Designing a minibinder against a Mucilaginibacter nitroreductase

A binder to this site had to handle several kinds of chemistry at once. The target, a putative NAD(P)H nitroreductase from Mucilaginibacter, offered a helical patch with aromatic and aliphatic side chains, a stretch of backbone available for hydrogen bonding, and loops carrying charges of both signs. Polar groups give up their water when they are buried, so a 64-residue minibinder had to supply them with new partners while also covering the greasy surface.

The target sequence: METTFATIANIIKARRTIKPSTMNGNKIPNSHVASILELADWAPNHGLTEPWRFIVFEEPLKYCAQHAEIYKASTTEETFNPTTFANLSSQGNNTSHVVIAYQKRGDLPKIPQFEEIVAASCAVQNMLLGATALNIGAFWSTGGMALKPAFAEHFGLGAEDTVLGVIYLGYTETQPNGVRKTPIEEKITWNK

The starting binder: NDEELEKAIRMQLEPLMFMVGIDMPPEDEDYKKLVKAAKKLMKKYGKKGEKIVKEILAEQGLEI

In the starting model, the binder's first helix, from Lys7 to Met19, lay along the target's Tyr71 and the segment from Glu78 to Gln91. The following loop met the target's Trp140 and Thr142, while the binder's Asp23, Asp28 and Asp30 faced the target's Arg15 and Lys19. A script chose the edits and made each mutant from the best design so far, called the current lead, which at first was the starting binder. Every structure here, and every verdict on whether binding rose, fell or held, came from computation rather than experiment.

1. With P15Y, predicted binding deteriorated relative to the current lead. The binder's Pro15, in the first helix, had rested against the target's Asn81 and Thr83, with its backbone hydrogen-bonded to Asn87. Tyrosine lay against Thr83 and Thr84 instead, and the binder's Met19 also lost touch with Asn87. The compact proline ring probably fitted this spot better than a large aromatic one.

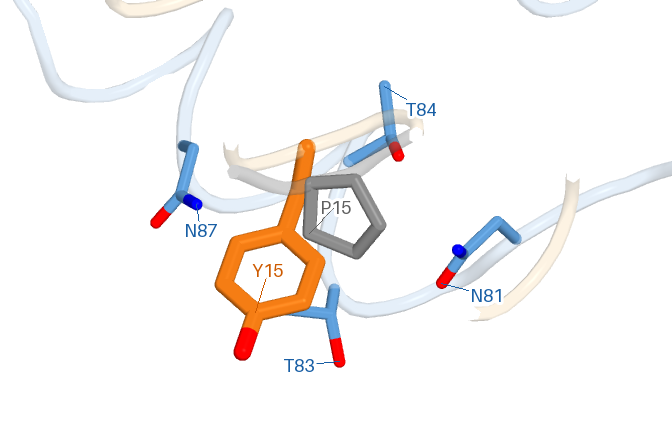
P15Y beside the target's Asn81, Thr83, Thr84 and Asn87, with the old side chain gray, the new one orange and target residues blue. Here and below, any dashes link polar atoms that lie close in one sampled model; only those that persist from model to model count as bonds in the text.

2. Computationally, the binder carrying V20Q bound favorably compared with the current lead. Val20, at the start of the binder's loop, had only grazed the target's Phe139. With glutamine there, the main chain hydrogen-bonded to the target's Ser141 and to the backbone of Thr142 and Gly143. The binder's Asp23 also bonded more extensively with the target's Thr17, although Ile22, Met19 and Asp28 each gave up some contact. Since the new bonds at position 20 came from its backbone, glutamine may have helped by letting the loop settle differently. This mutant became the current lead.

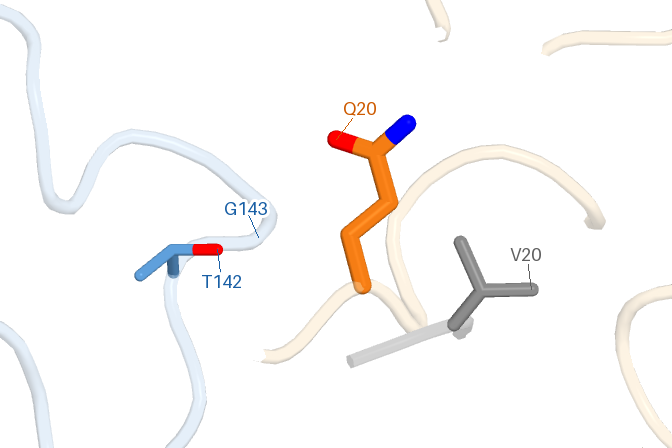
V20Q with the target's Thr142 and Gly143.

3. The mutant combining P15R and F18I was predicted to be a looser binder than the current lead. Arginine, like tyrosine before it, touched the target's Thr83 and Thr84 but lost the links to Asn81 and Asn87. Further along the binder's helix, Phe18 had spread across the target's Tyr71, Thr84, Leu88 and Gly144, whereas isoleucine reached only Leu88. The binder's Gln60 picked up a bond to the backbone of Gly144, and Gln20 lost its bond to Ser141. Giving up the broad aromatic face plausibly hurt, but either edit could have been responsible.

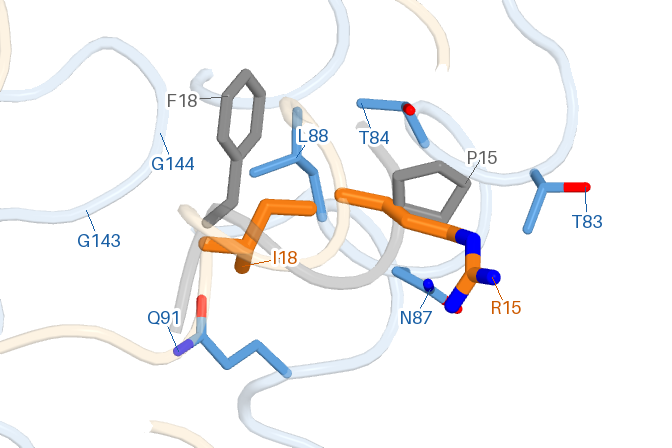
F18I and P15R among the target's Thr83, Thr84, Asn87, Leu88, Gln91, Gly143 and Gly144.

4. In the mutant with I22D and D23N, predicted recognition of the target was far poorer than in the current lead. The model could not place the binder reliably, leaving only the old contacts to reason from. In the binder's loop, Ile22 had leaned on the target's Trp140 and Thr142, and Asp23 had formed a salt bridge with Arg15 and hydrogen bonds with Thr17. Together the edits put a charge where a hydrophobic group had been and removed the charge that paired with arginine. Either could have been costly.

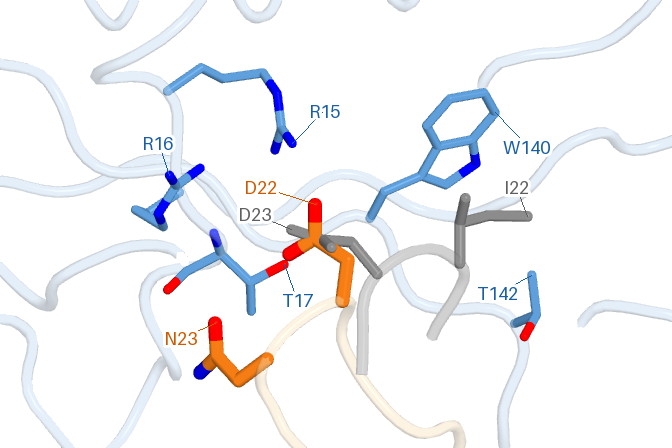
D23N and I22D, laid onto the earlier design's pose, with the target's Arg15, Arg16, Thr17, Trp140 and Thr142.

5. With E14D and D23E, predicted binding deteriorated sharply from that of the current lead, although both edits preserved charge. Glu14, on the binder's helix, had hydrogen-bonded to and pressed against the target's Tyr71 and Thr84. Aspartate, one methylene shorter, hardly reached Thr84. The lengthened Glu23 kept the salt bridge to the target's Arg15 and most of the contact with Thr17, but the binder's Ile22 came away from Thr142 and Met24 from Lys19. Lost reach at position 14 looked the likelier problem, though the edits were not tested apart.

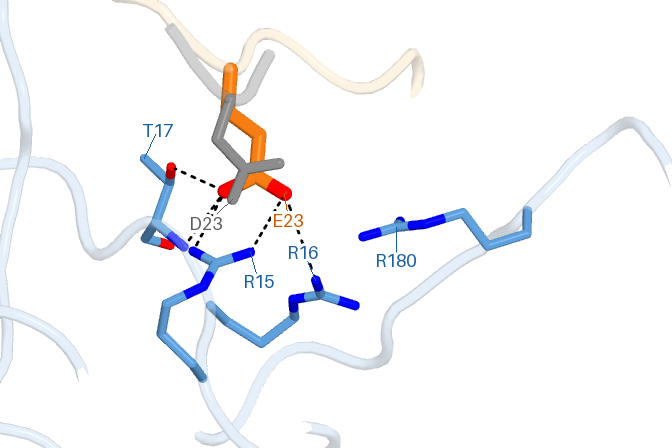
D23E with the target's Arg15, Arg16, Thr17 and Arg180.

6. Computationally, the binder carrying I22F bound unfavorably compared with the current lead. Phenylalanine kept isoleucine's backbone pairing with the target's Trp140 and its packing against Trp140 and Thr142, and it added a main-chain bond to Thr17. The neighboring Asp23 of the binder, however, lost all its hydrogen bonding to Thr17. The larger ring may have shifted the loop at its neighbor's expense.

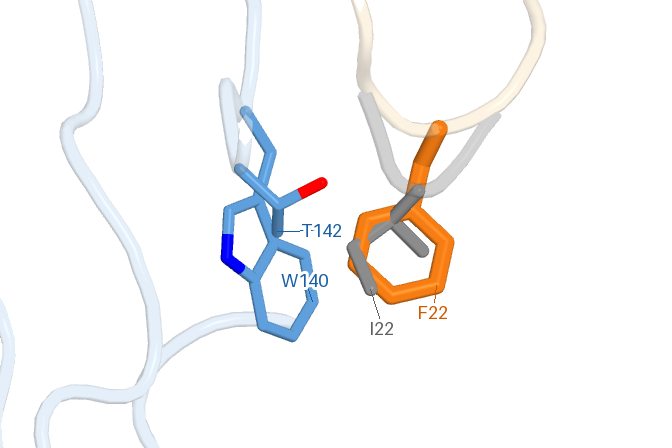
I22F against the target's Trp140 and Thr142.

7. The E27M mutant was predicted to bind more loosely than the current lead. Glu27, in the binder's loop, had only brushed the target's Val179, and methionine found no lasting partner at all. So small a change in contacts did not explain the result. One possibility was that an acid simply suited this loop, which faced the target's positively charged Lys19.

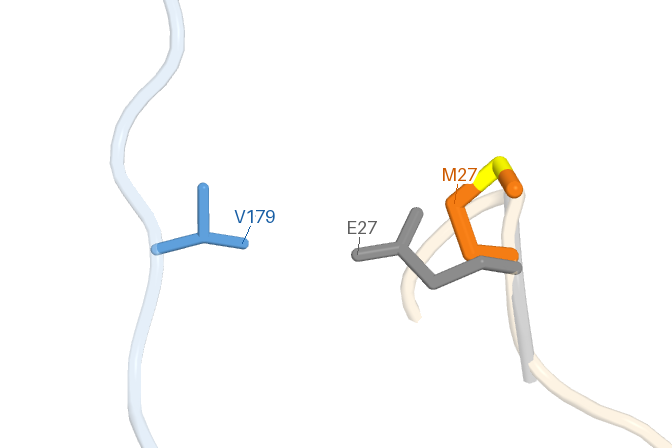
E27M near the target's Val179.

8. In the mutant with K7V and F18V, modelled recognition was much poorer than in the current lead, and no dependable bound arrangement emerged. The binder's Lys7 had formed a salt bridge with the target's Glu78, which valine could not do. Valine was also too small to cover the patch from Tyr71 to Gly144 that Phe18 had occupied, and its branched side chain tends to sit poorly in helices. Any of these effects might have contributed.

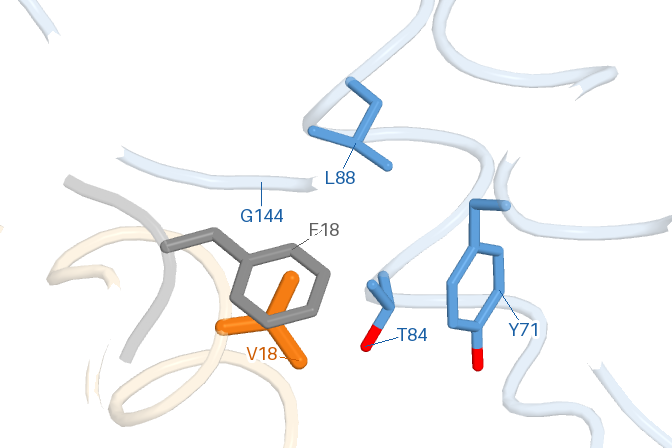
F18V with the target's Tyr71, Thr84, Leu88 and Gly144.

9. With M11I and Q20M, predicted binding fell below that of the current lead. On the binder's helix, isoleucine kept Met11's backbone bond to the target's Asn81 but no longer packed against it. Nearby, the binder's Pro15 also left Asn81, and Lys7 lost its salt bridge with Glu78. In the loop, Met20 still paired with the backbone of the target's Thr142 and Gly143 but dropped the bond to Ser141. With losses in both regions, neither edit could be singled out.

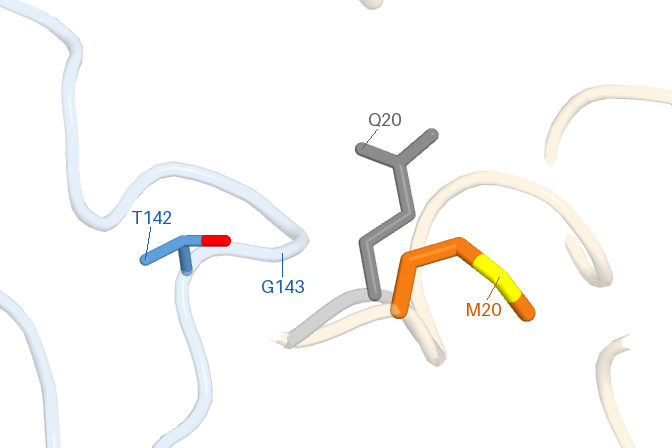
Q20M next to the target's Thr142 and Gly143.

10. Computationally, the binder carrying M19K bound far less favorably than the current lead. Met19, at the end of the binder's first helix, had lain against the target's Gln91, while lysine made only glancing contact with Phe139. The effects spread: the binder's Gln20 lost its backbone pairing with Thr142 and Gly143, and Lys7 its salt bridge with Glu78. A charge at this junction of helix and loop may have disturbed the seating of both.

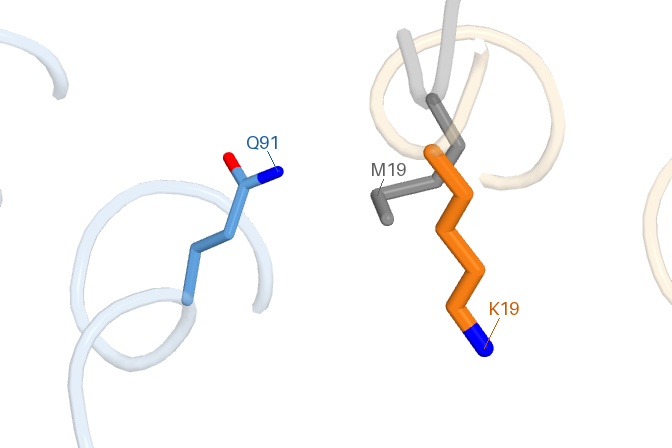
M19K with the target's Gln91.

11. The mutant combining Q20M and E27Y was expected to be a looser binder than the current lead. This time Met20 kept the backbone bond to the target's Gly143 but not those to Ser141 and Thr142. Tyr27 settled against the target's Val179, which glutamate had scarcely touched, and the binder's Met19 regained contact with Asn87 as Met24 left Lys19. The added packing apparently did not make up for the losses, though each edit's share was unclear.

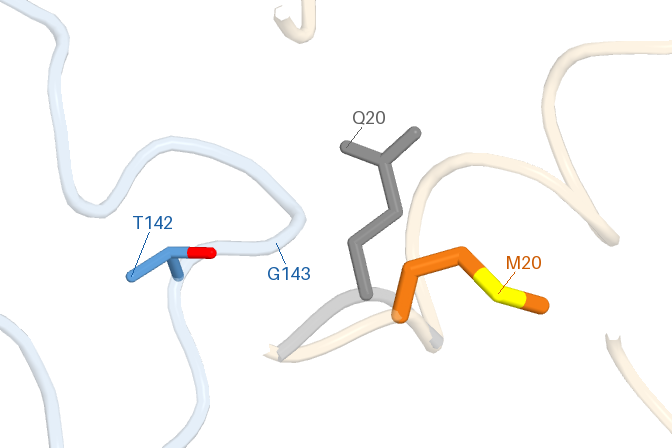
Q20M alongside the target's Thr142 and Gly143.

12. In the M11K mutant, predicted recognition was far weaker than in the current lead, and the binder's position on the target was left uncertain. Met11 had packed against the target's Asn81 and bonded to it through the backbone. Lysine is similarly long and flexible, so its charged tip was the likelier cause, perhaps because it was costly to strip of water there. Having the target's acidic Glu78 in the neighborhood did not rescue it.

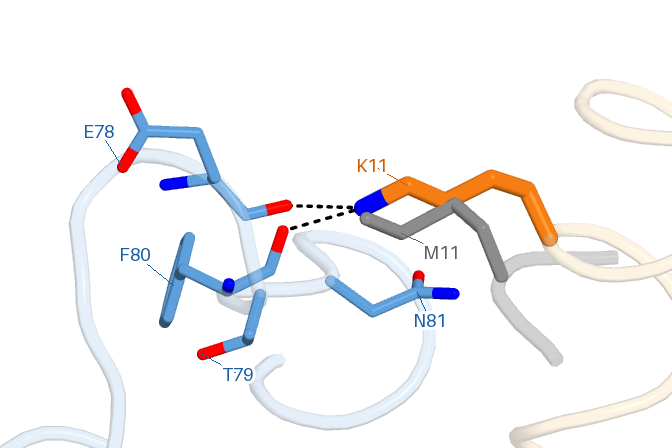
M11K near the target's Glu78, Thr79, Phe80 and Asn81.

13. With M24A, predicted binding declined relative to the current lead. Met24, in the binder's loop, had rested on the target's Lys19 and Phe139, and alanine kept no consistent contact. The binder's Met19 gained a backbone bond to the target's Lys19 and packed against its Pro20, but that was not enough. A lone methyl group may have offered too little bulk to support this part of the loop.

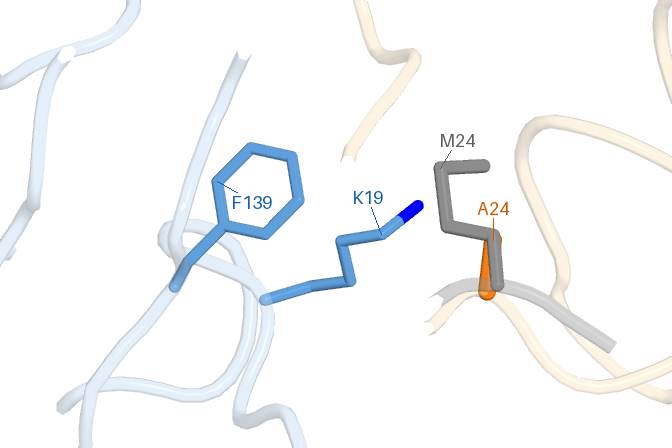
M24A with the target's Lys19 and Phe139.

14. Computationally, the binder carrying I22F and D23S compared unfavorably with the current lead. Phe22 again preserved the contacts with the target's Trp140 and Thr142. Serine, short and neutral, lost aspartate's salt bridge with the target's Arg15 and only skimmed Thr17. That was a plausible cost, but I22F had already scored below the lead by itself, so the decline could not be assigned to serine alone.

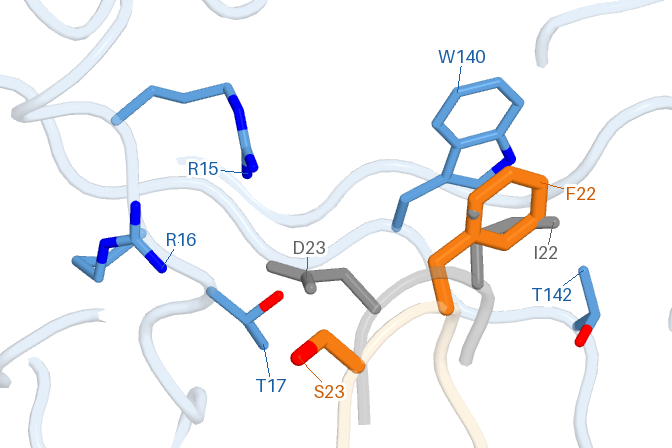
I22F and D23S with the target's Arg15, Arg16, Thr17, Trp140 and Thr142.

15. The mutant combining M24W and P25T was predicted to be a tighter binder than the current lead. Neither new residue did much directly: Trp24 just brushed the target's Lys19 and gave up Phe139, and Thr25, like proline, had no regular target partner. The gains came elsewhere in the binder, as Met19 bonded through its backbone to the target's Lys19, Asp28 packed against that lysine and Glu27 against Val179. Meanwhile the binder's Pro15 left Asn81, and Asp23 lost part of its bonding to Thr17. Adding bulk and removing a rigid proline may have reshaped the loop, though neither edit could be credited alone. Both were carried forward in the new current lead.

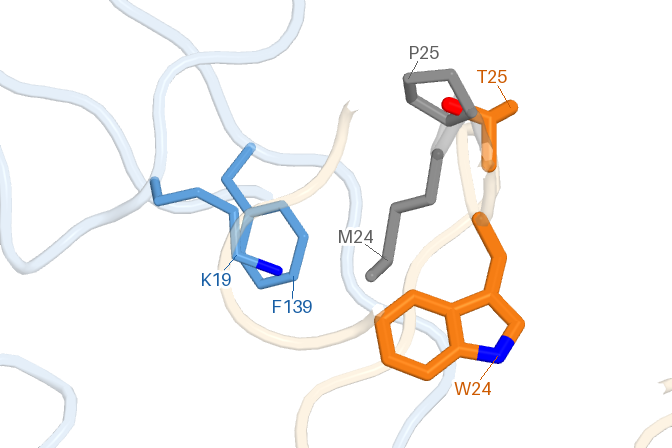
M24W and P25T with the target's Lys19 and Phe139.

16. In the Q20S mutant, predicted recognition was poorer than in the current lead. Serine kept glutamine's backbone pairing with the target's Thr142 and Gly143, and the binder's Met11 gained contact with Phe80. Yet the binder's Met19 lost its bond to the target's Lys19, and Asp28 and Asp30 stopped packing against that residue. This suggested that glutamine influenced how the wider loop sat, beyond its own backbone bonds.

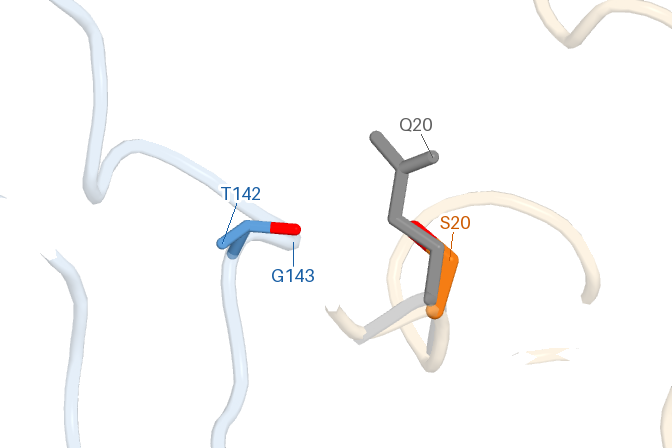
Q20S beside the target's Thr142 and Gly143.

The best design overall was mutant 15, which carried V20Q, M24W and P25T. It was predicted to bind far better than the starting design, and its interface was modelled with confidence.

The final binder: NDEELEKAIRMQLEPLMFMQGIDWTPEDEDYKKLVKAAKKLMKKYGKKGEKIVKEILAEQGLEI

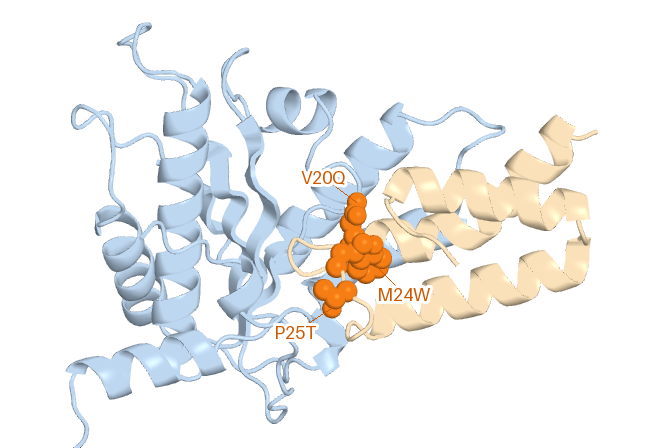
The whole final complex, with the target pale blue, the binder pale orange and the side chains that differ from the start as orange spheres.

Along the binder's first helix, the predictions favored uncharged Met11 against the target's Asn81, a full-length Glu14 reaching Tyr71 and Thr84, compact Pro15 against Thr83, and aromatic Phe18 across Tyr71, Thr84, Leu88 and Gly144. They disfavored lysine at 11 or 19 and large side chains at 15. Shrinking 14 or 18 also looked risky, though it was only tried alongside other edits.

In the binder's loop, the predictions favored backbone pairing with the target's Trp140, Thr142 and Gly143, with glutamine at 20 and isoleucine rather than phenylalanine at 22. They favored keeping the acids: Asp23 for the target's Arg15 and Thr17, Asp28 and Asp30 for its Lys19, and Glu27 beside Val179. Alanine at 24 was one to avoid, while Trp24 with Thr25 was preferred despite making little direct contact. Overall, the modelled target favored a closely fitted helix followed by an acidic loop, with side chains that let that loop's backbone lie against its own.